The target is a DUF1820 family protein from Marinicella.

Target sequence: MKTKSLYRINYITNADVYELYAQSVSSQDMLGFITLSDLLFEVNTQVVIDPVEERLKTEFEGVKTLHIPLHNVLKIEEVEQKQSCKIKALKAHNNITTLSPQPGTKP

Starting antibody Fv, with heavy (HC) and light (LC) chains each numbered sequentially: VH: EVQLVQSGAEVKKPGESLKISCKASGYTFTEYLIGWVRQMPGKGLEWMGIIDPYTSTIRYSPSFQGQVTISADKSISTAYLQWSSLKASDTAMYYCARSPLSKPAFDYWGQGTLVTVSS VL: DIQMTQSPSSLSASVGDRVTITCQASQDIIDYLNWYQQKPGKAPKLLIYDADSLQTGVPSRFSGSGSGTDFTLTISSLQPEDIATYYCQQSDGSPPWTFGQGTKVEIK

Co-folded model of the target and the binder:
Amino acid sequence: MKTKSLYRINYITNADVYELYAQSVSSQDMLGFITLSDLLFEVNTQVVIDPVEERLKTEFEGVKTLHIPLHNVLKIEEVEQKQSCKIKALKAHNNITTLSPQPGTKP
Amino acid sequence: EVQLVQSGAEVKKPGESLKISCKASGYTFTEYLIGWVRQMPGKGLEWMGIIDPYTSTIRYSPSFQGQVTISADKSISTAYLQWSSLKASDTAMYYCARSPLSKPAFDYWGQGTLVTVSS
Amino acid sequence: DIQMTQSPSSLSASVGDRVTITCQASQDIIDYLNWYQQKPGKAPKLLIYDADSLQTGVPSRFSGSGSGTDFTLTISSLQPEDIATYYCQQSDGSPPWTFGQGTKVEIK
């Protein structure tokens, strides 16, 4: 029936951690990158979308494939159910190397 | 300096309409969510709903869905809360507050708008 | 919806006392837990976000801890200006971002 794999990915971008969902994850498409395809921004059990998830859906509109530098990936989990995508600021007191804000970050 | 300045206190009768405002300054209005919080006299805080001024996405608490309308006008950095027909039970203090997307917490609050509905 | 239960409903303590307020969520909210202070006649003020992160400008005697369902706000040495009602709030992804019922703190 519906047995496609579902992945939850946490990665660092612009001093935030994004939590996204994708149906395909690969490490073989671009050296030093993790590749996400088939990004999901809908929660099947709800009519009204979380404002944060709606903002992310807008940001990734038109993105077929997302390539993330491997060193920015915190974890990849295979999960059974999608939850809302999230954005979380990195905590300042954690001993984690963060990238400077990138030029060209779009609204 | 981040500020949220709410419209003044209101004294109304049941059945009247009302639109109260929350004008933001000192930051980029469309980068933050705006929420509304009710506090009935002597009671705790109740989350009413939230709007993203960038996408115009609105989410209401189930208790307030259909009871109020939340809106924003990004050209003047202002959020609104409105009733089409006030009830005596709408007597309360109403706060607006902003939330960063990546830090979902109300980090700055308006001063509150007291709404009194009595015959 | 996620329910937030605070304990105690009220307390009295002396200046200099260590005060502890607890908040319990009806389901796992990870660390999406905020604490607010509301003094009489004033708007609430954010103290702690993400369970344990101190908001800018908040005195260091305030601290937060916990994860999952059980969270604590601690005032290490109660001061006279800390007379207020304190609220926890969960903000785990999906609204509504429910508040606890509040804890009133008084100086005896």

All structures and binding effects here are model predictions, so experiments might tell a different story.

Trial 1 changed HC threonine 57 to valine and HC serine 102 to aspartate. The threonine lay against target Pro51 and Glu54, while the serine rested on target Ile87, Lys88 and Ala89, sharing a backbone hydrogen bond with the last. The pair was predicted to be advantageous and became the incumbent, the design to build on. Both positions kept their contacts. HC Val57 added target Ile49, HC Asp102 added target Asp16 despite their like charges, and HC Lys103 met target Ala89. Extra packing may explain the gain, though neither mutation was isolated.

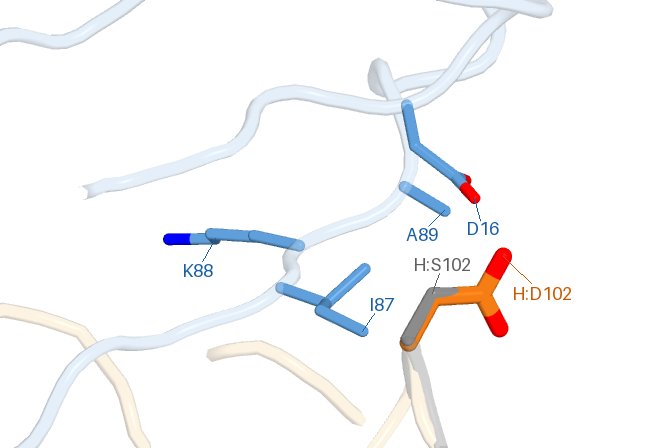
HC serine 102 to aspartate beside target Asp16, Ile87, Lys88 and Ala89, with the old side chain gray, the new one orange and target residues blue. Dashes in these pictures mark polar contacts in a single prediction; the text goes by what most predictions agree on, which may be fewer bonds.

Trial 2 took LC aspartate 50 to tyrosine and LC aspartate 52 to tyrosine. Both had contacted target Lys91, the latter through a salt bridge. The mutations were predicted to be tolerated, without displacing the incumbent. LC Tyr50 lay against target Lys88 and Ala92, but LC Tyr52 found no steady partner. LC Asp31 also lost its bridge to target Lys91, and LC Tyr32 left target Lys88. New packing perhaps offset these losses.

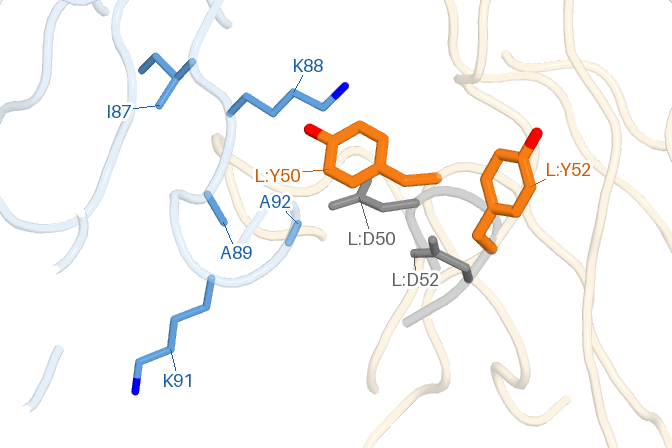
LC aspartates 50 and 52 to tyrosine, near target Lys88, Lys91 and Ala92.

In trial 3, HC isoleucine 58 to alanine accompanied HC leucine 101 to tryptophan. The isoleucine only grazed target Ile49, and the leucine leaned on target Arg55. The predicted effect was strongly negative. No reliable pose emerged, so crowding by the large indole and lost loop support from the isoleucine remain guesses.

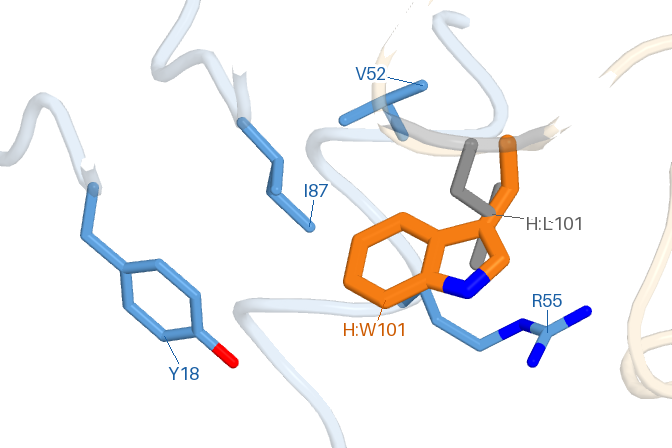
HC leucine 101 to tryptophan, overlaid on the incumbent's pose near target Tyr18, Val52, Arg55 and Ile87.

Trial 4 combined HC glutamate 31 to isoleucine with LC serine 94 to tyrosine. The glutamate brushed target Arg55, and the serine hydrogen-bonded to target Asp50 and Ser84. This was predicted to diminish binding. HC Ile31 stayed peripheral, and HC Leu101 gained target Val52. LC Tyr94 covered target Val47, Asp50 and Ser84 but kept only the bond to Ser84, so the added packing may have been a poor trade for a compact polar group.

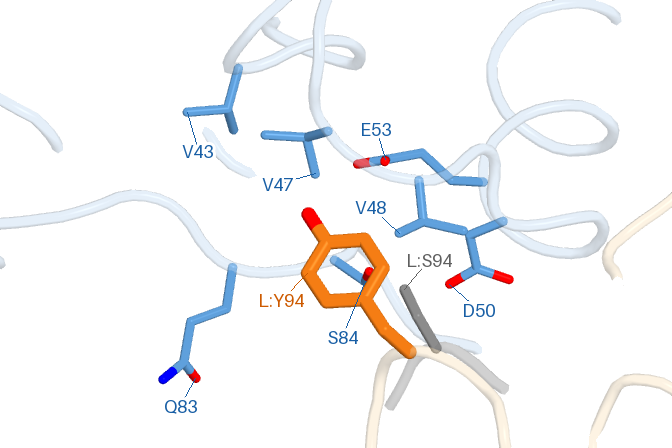
LC serine 94 to tyrosine among target Val47, Asp50, Gln83 and Ser84.

Trial 5 made one mutation, HC aspartate 102 to arginine, where the aspartate sat by target Asp16 and the Ile87 to Ala89 strand. It was predicted to be severely damaging. An opposite charge facing target Asp16 looks attractive, yet the complex could not be placed with confidence. Possibly the long, positive side chain did not suit this spot beside target Lys88.

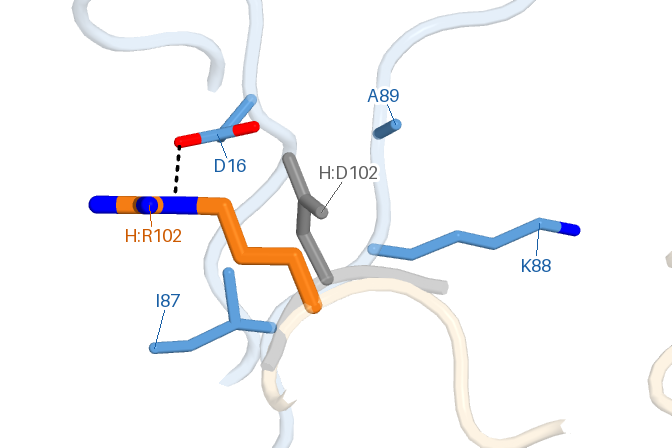
HC aspartate 102 to arginine, with target Asp16, Ile87, Lys88 and Ala89.

Trial 6 changed HC glutamate 31 to aspartate and HC threonine 55 to glutamine. Both old residues skimmed target Arg55, and the threonine also skimmed target Thr58. The predicted effect was positive, giving a new incumbent. HC Asp31 remained marginal and HC Val57 lost target Ile49, but HC Gln55 settled against target Arg55 and hydrogen-bonded to Thr58. Glutamine's longer reach is a plausible explanation, though it was not tested alone.

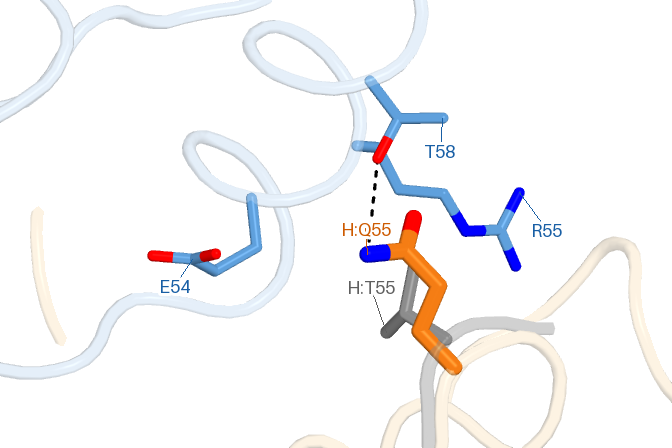
HC threonine 55 to glutamine beside target Glu54, Arg55 and Thr58.

For trial 7, the mutation was HC lysine 103 to arginine, at a position then lacking any steady target contact. It was predicted to be neutral, and the incumbent stayed. The arginine merely brushed target Ala89, consistent with a charge-preserving swap at the edge of the interface.

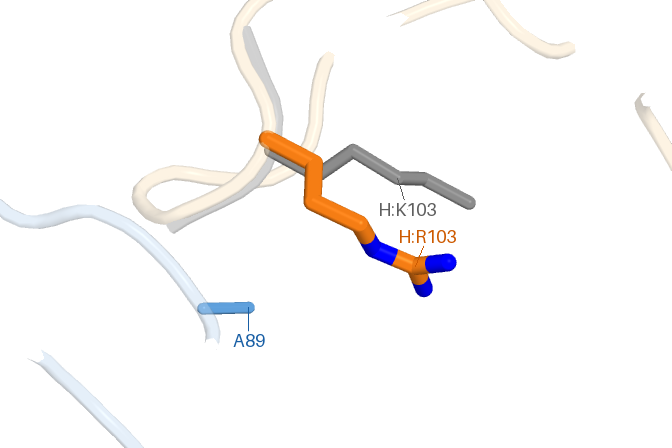
HC lysine 103 to arginine near target Ala89.

Trial 8 took HC tyrosine 54 to leucine, replacing a ring that lay on target Arg55. This was predicted to boost binding and was carried forward. The leucine lay on the same arginine, so the contacts do not explain the gain, though they suggest that an aromatic ring was unnecessary.

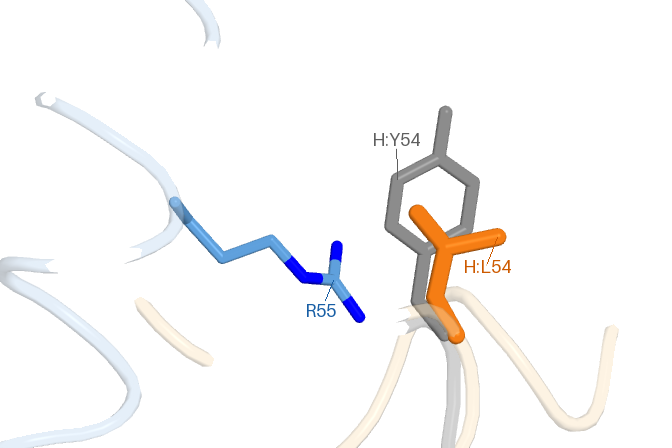
HC tyrosine 54 to leucine against target Arg55.

Trial 9 brought together HC threonine 30 to tyrosine, HC aspartate 52 to tryptophan and LC proline 95 to histidine. Target Arg55 had a hydrogen bond to the threonine's backbone and a salt bridge to the aspartate, while the proline grazed target Asp50. Predicted binding fell sharply, and no dependable pose was found. Replacing the arginine's charge partner with a bulky ring is a likely cause, but any of the mutations could have contributed.

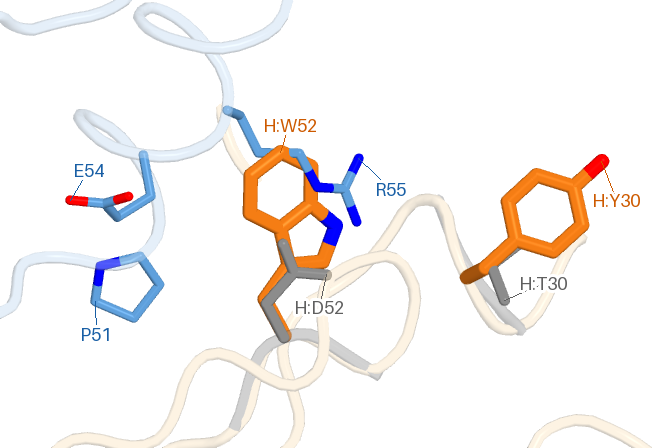
HC aspartate 52 to tryptophan and threonine 30 to tyrosine, overlaid on the incumbent's pose near target Pro51, Glu54 and Arg55.

Trial 10 paired HC glutamine 55 to histidine with LC proline 95 to lysine. The glutamine engaged target Arg55 and Thr58, and the proline lightly touched target Asp50. The pair was predicted to be highly damaging. Without a trustworthy pose the cause is uncertain: histidine may have missed the bond to target Thr58, or lysine may have disturbed the LC loop.

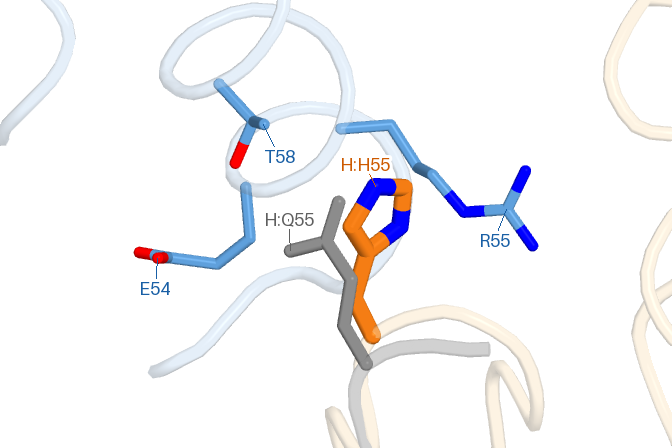
HC glutamine 55 to histidine, overlaid on the incumbent's pose near target Glu54, Arg55 and Thr58.

Trial 11 changed HC leucine 33 to valine, HC arginine 59 to glycine and HC aspartate 102 to glutamate. On the target, these had touched Pro51, Val48, and Asp16 plus the Ile87 to Ala89 strand, respectively. The predicted effect was negative. HC Glu102 kept its neighbors and backbone bond, but the shortened residues made only glancing contacts, and LC Ser94 lost its bond to target Asp50. Those losses may have outweighed new packing by HC Leu101 on target Val52 and by LC Pro95 on target Val48 and Asp50.

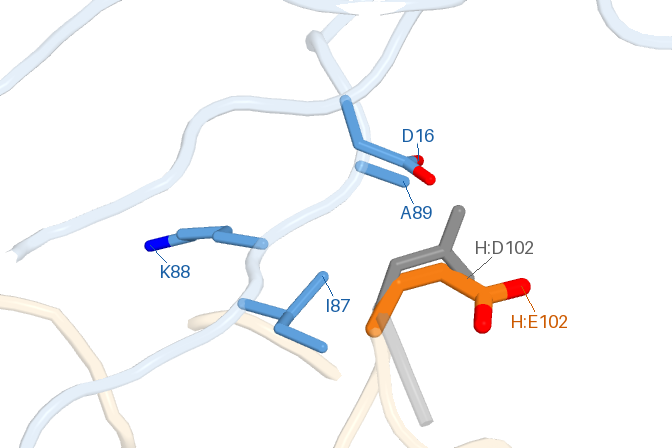
HC aspartate 102 to glutamate beside target Asp16, Ile87, Lys88 and Ala89.

Trial 12 tried LC serine 53 to threonine, on the fringe of target Lys91 and His93. It was predicted to be tolerated, leaving the incumbent unchanged. The contacts stayed just as faint, so the added methyl group apparently had little to do.

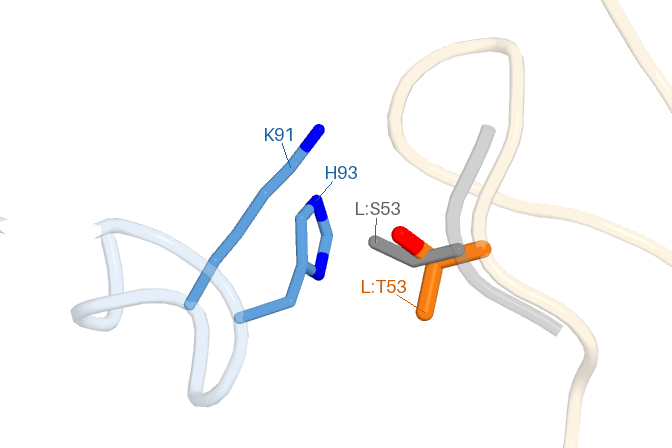
LC serine 53 to threonine near target Lys91 and His93.

Trial 13 changed HC aspartate 102 to lysine, again next to target Asp16 and the Ile87 to Ala89 strand. The mutation was predicted to diminish binding. Yet the lysine kept the backbone bond and formed a salt bridge with target Asp16, while LC Asp50 bridged to target Lys88 and HC Gln55 bonded to the backbone of target Arg55. These contacts do not explain the loss. Since arginine also fared poorly, the lysine-rich stretch of target nearby may disfavor a positive charge here.

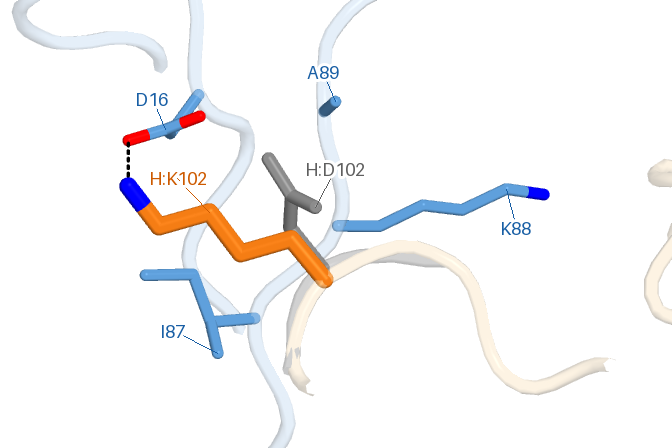
HC aspartate 102 to lysine, with target Asp16, Ile87, Lys88 and Ala89.

In trial 14, HC aspartate 102 to glycine came with LC tyrosine 32 to phenylalanine. The aspartate lay along target Asp16 and Ile87 to Ala89, and the tyrosine against target Lys86 and Lys88. A large negative effect was predicted. The glycine retained only the backbone bond to target Ala89, and the phenylalanine only target Lys88. Thinner packing along the strand, perhaps with a floppier loop, could account for it.

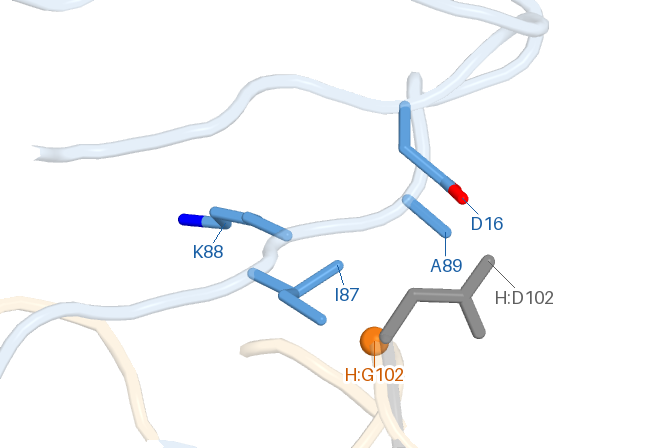
HC aspartate 102 to glycine beside target Asp16, Ile87, Lys88 and Ala89.

Trial 15 combined HC lysine 103 to arginine, LC serine 94 to asparagine and LC proline 95 to alanine. The lysine had no steady partner, the serine bonded to target Asp50 and Ser84, and the proline grazed that same aspartate. The set was predicted to be advantageous and became the incumbent. LC Asn94 hydrogen-bonded to target Gln83 and the backbone of Ser84, the LC Gly93 backbone also bonded to target Ser84, and HC Arg59 bridged to target Asp50. Neither HC Arg103 nor LC Ala95 held a steady contact. Because the HC mutation alone had earlier been neutral, the LC pair probably drove this richer polar network.

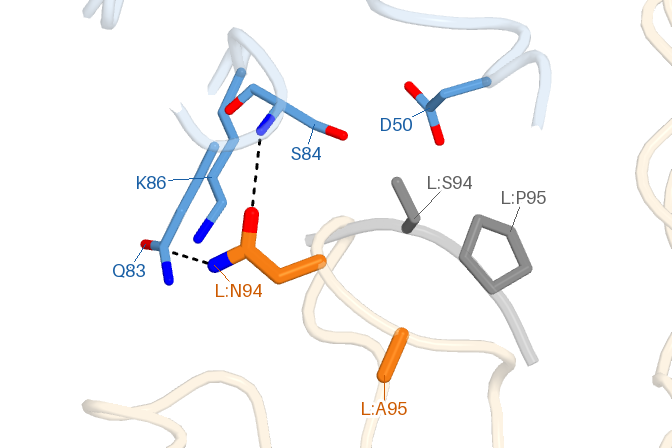
LC serine 94 to asparagine and proline 95 to alanine, near target Asp50, Gln83, Ser84 and Lys86.

Trial 16 took HC aspartate 31 to glutamate and HC arginine 103 to glycine. Neither old residue touched the target consistently. The pair was predicted to be damaging. HC Glu31 still lacked a partner and HC Gly103 just brushed target Ile87, so the contacts offer little explanation. Glycine may have loosened the loop carrying HC Asp102.

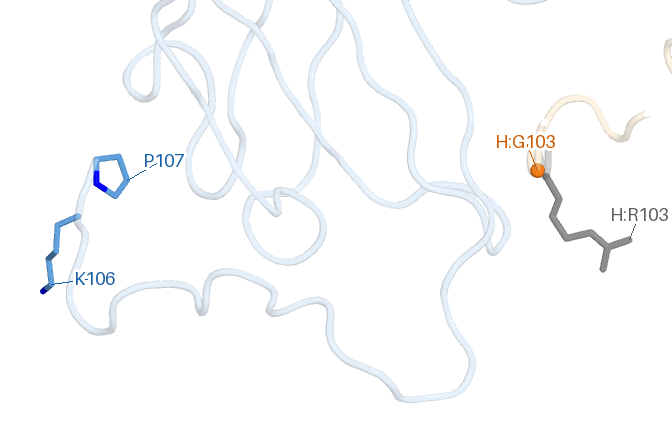
HC arginine 103 to glycine, with target Lys106 and Pro107.

Trial 17 changed LC aspartate 31 to serine, LC aspartate 52 to tryptophan and LC glycine 93 to proline. Both aspartates bridged to target Lys91, the first also to Lys88, and the glycine's backbone bonded to target Ser84. This was predicted to diminish binding greatly, leaving no credible pose. Removing the acids probably weakened the attraction to the lysines, and proline may have distorted the loop.

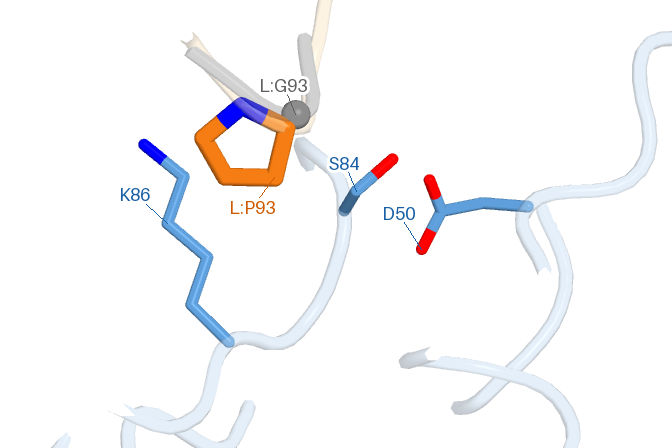
LC glycine 93 to proline, overlaid on the incumbent's pose near target Asp50, Ser84 and Lys86.

Trial 18 paired HC aspartate 52 to glutamate with LC asparagine 94 to tyrosine. The aspartate bridged to target Arg55, and the asparagine bonded to target Gln83 and Ser84. The predicted effect was heavily negative. HC Glu52 kept the bridge and added target Pro51, but LC Tyr94 touched target Gln83 and Ser84 without hydrogen bonds. HC Gln55 slipped off target Arg55, HC Arg59 lost its salt bridge, and LC Gly93 lost its backbone bond. Either larger side chain could have upset the surrounding network.

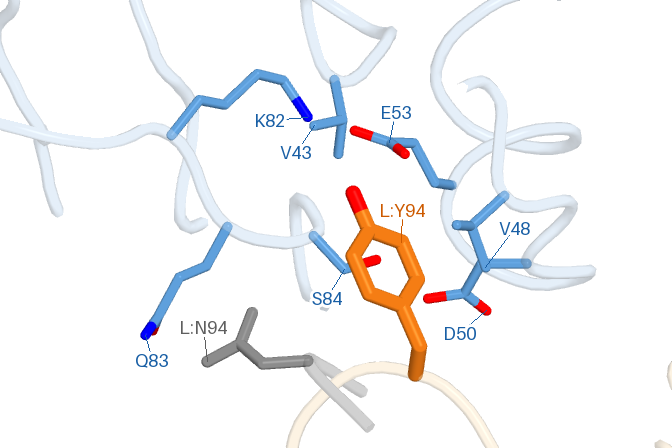
LC asparagine 94 to tyrosine among target Asp50, Lys82, Gln83 and Ser84.

The best design overall came from trial 15, with a confidently modelled interface and far better predicted binding than the start. It carried HC Asp31, Leu54, Gln55, Val57, Asp102 and Arg103, plus LC Asn94 and Ala95.

Final sequence: VH: EVQLVQSGAEVKKPGESLKISCKASGYTFTDYLIGWVRQMPGKGLEWMGIIDPLQSVIRYSPSFQGQVTISADKSISTAYLQWSSLKASDTAMYYCARSPLDRPAFDYWGQGTLVTVSS VL: DIQMTQSPSSLSASVGDRVTITCQASQDIIDYLNWYQQKPGKAPKLLIYDADSLQTGVPSRFSGSGSGTDFTLTISSLQPEDIATYYCQQSDGNAPWTFGQGTKVEIK

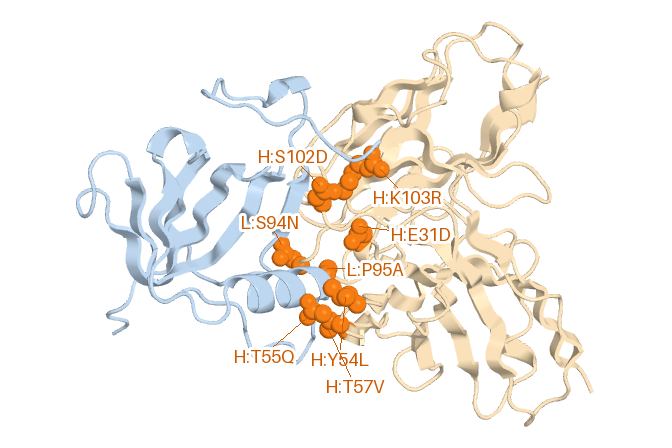
The final complex, with the target pale blue, the binder pale orange and side chains that differ from the start as orange spheres.

On the target's helix, the predictions favor surrounding Arg55 with a short acid at HC 52, leucines at HC 54 and 101, the backbone of HC 30, and a glutamine at HC 55 that also reaches target Thr58. Aliphatic residues at HC 33 and 57 cover target Pro51, and HC Arg59 pairs with target Asp50.

For target Lys86, Lys88 and Lys91, they favor acids at LC 31, 50, 52 and 92 alongside LC Tyr32, although tyrosines at LC 50 and 52 were tolerated together. Aspartate is preferred at HC 102, with its backbone bonded to target Ala89, and so is a compact hydrogen-bonding pair, LC Gly93 and Asn94, facing target Gln83 and Ser84.

The clearest thing to avoid is a positive residue at HC 102, however inviting target Asp16 looks. With less certainty, because the mutations came in groups, the predictions also disfavor tryptophan at HC 52 or 101, glycine at HC 102 or 103, and tyrosine at LC 94.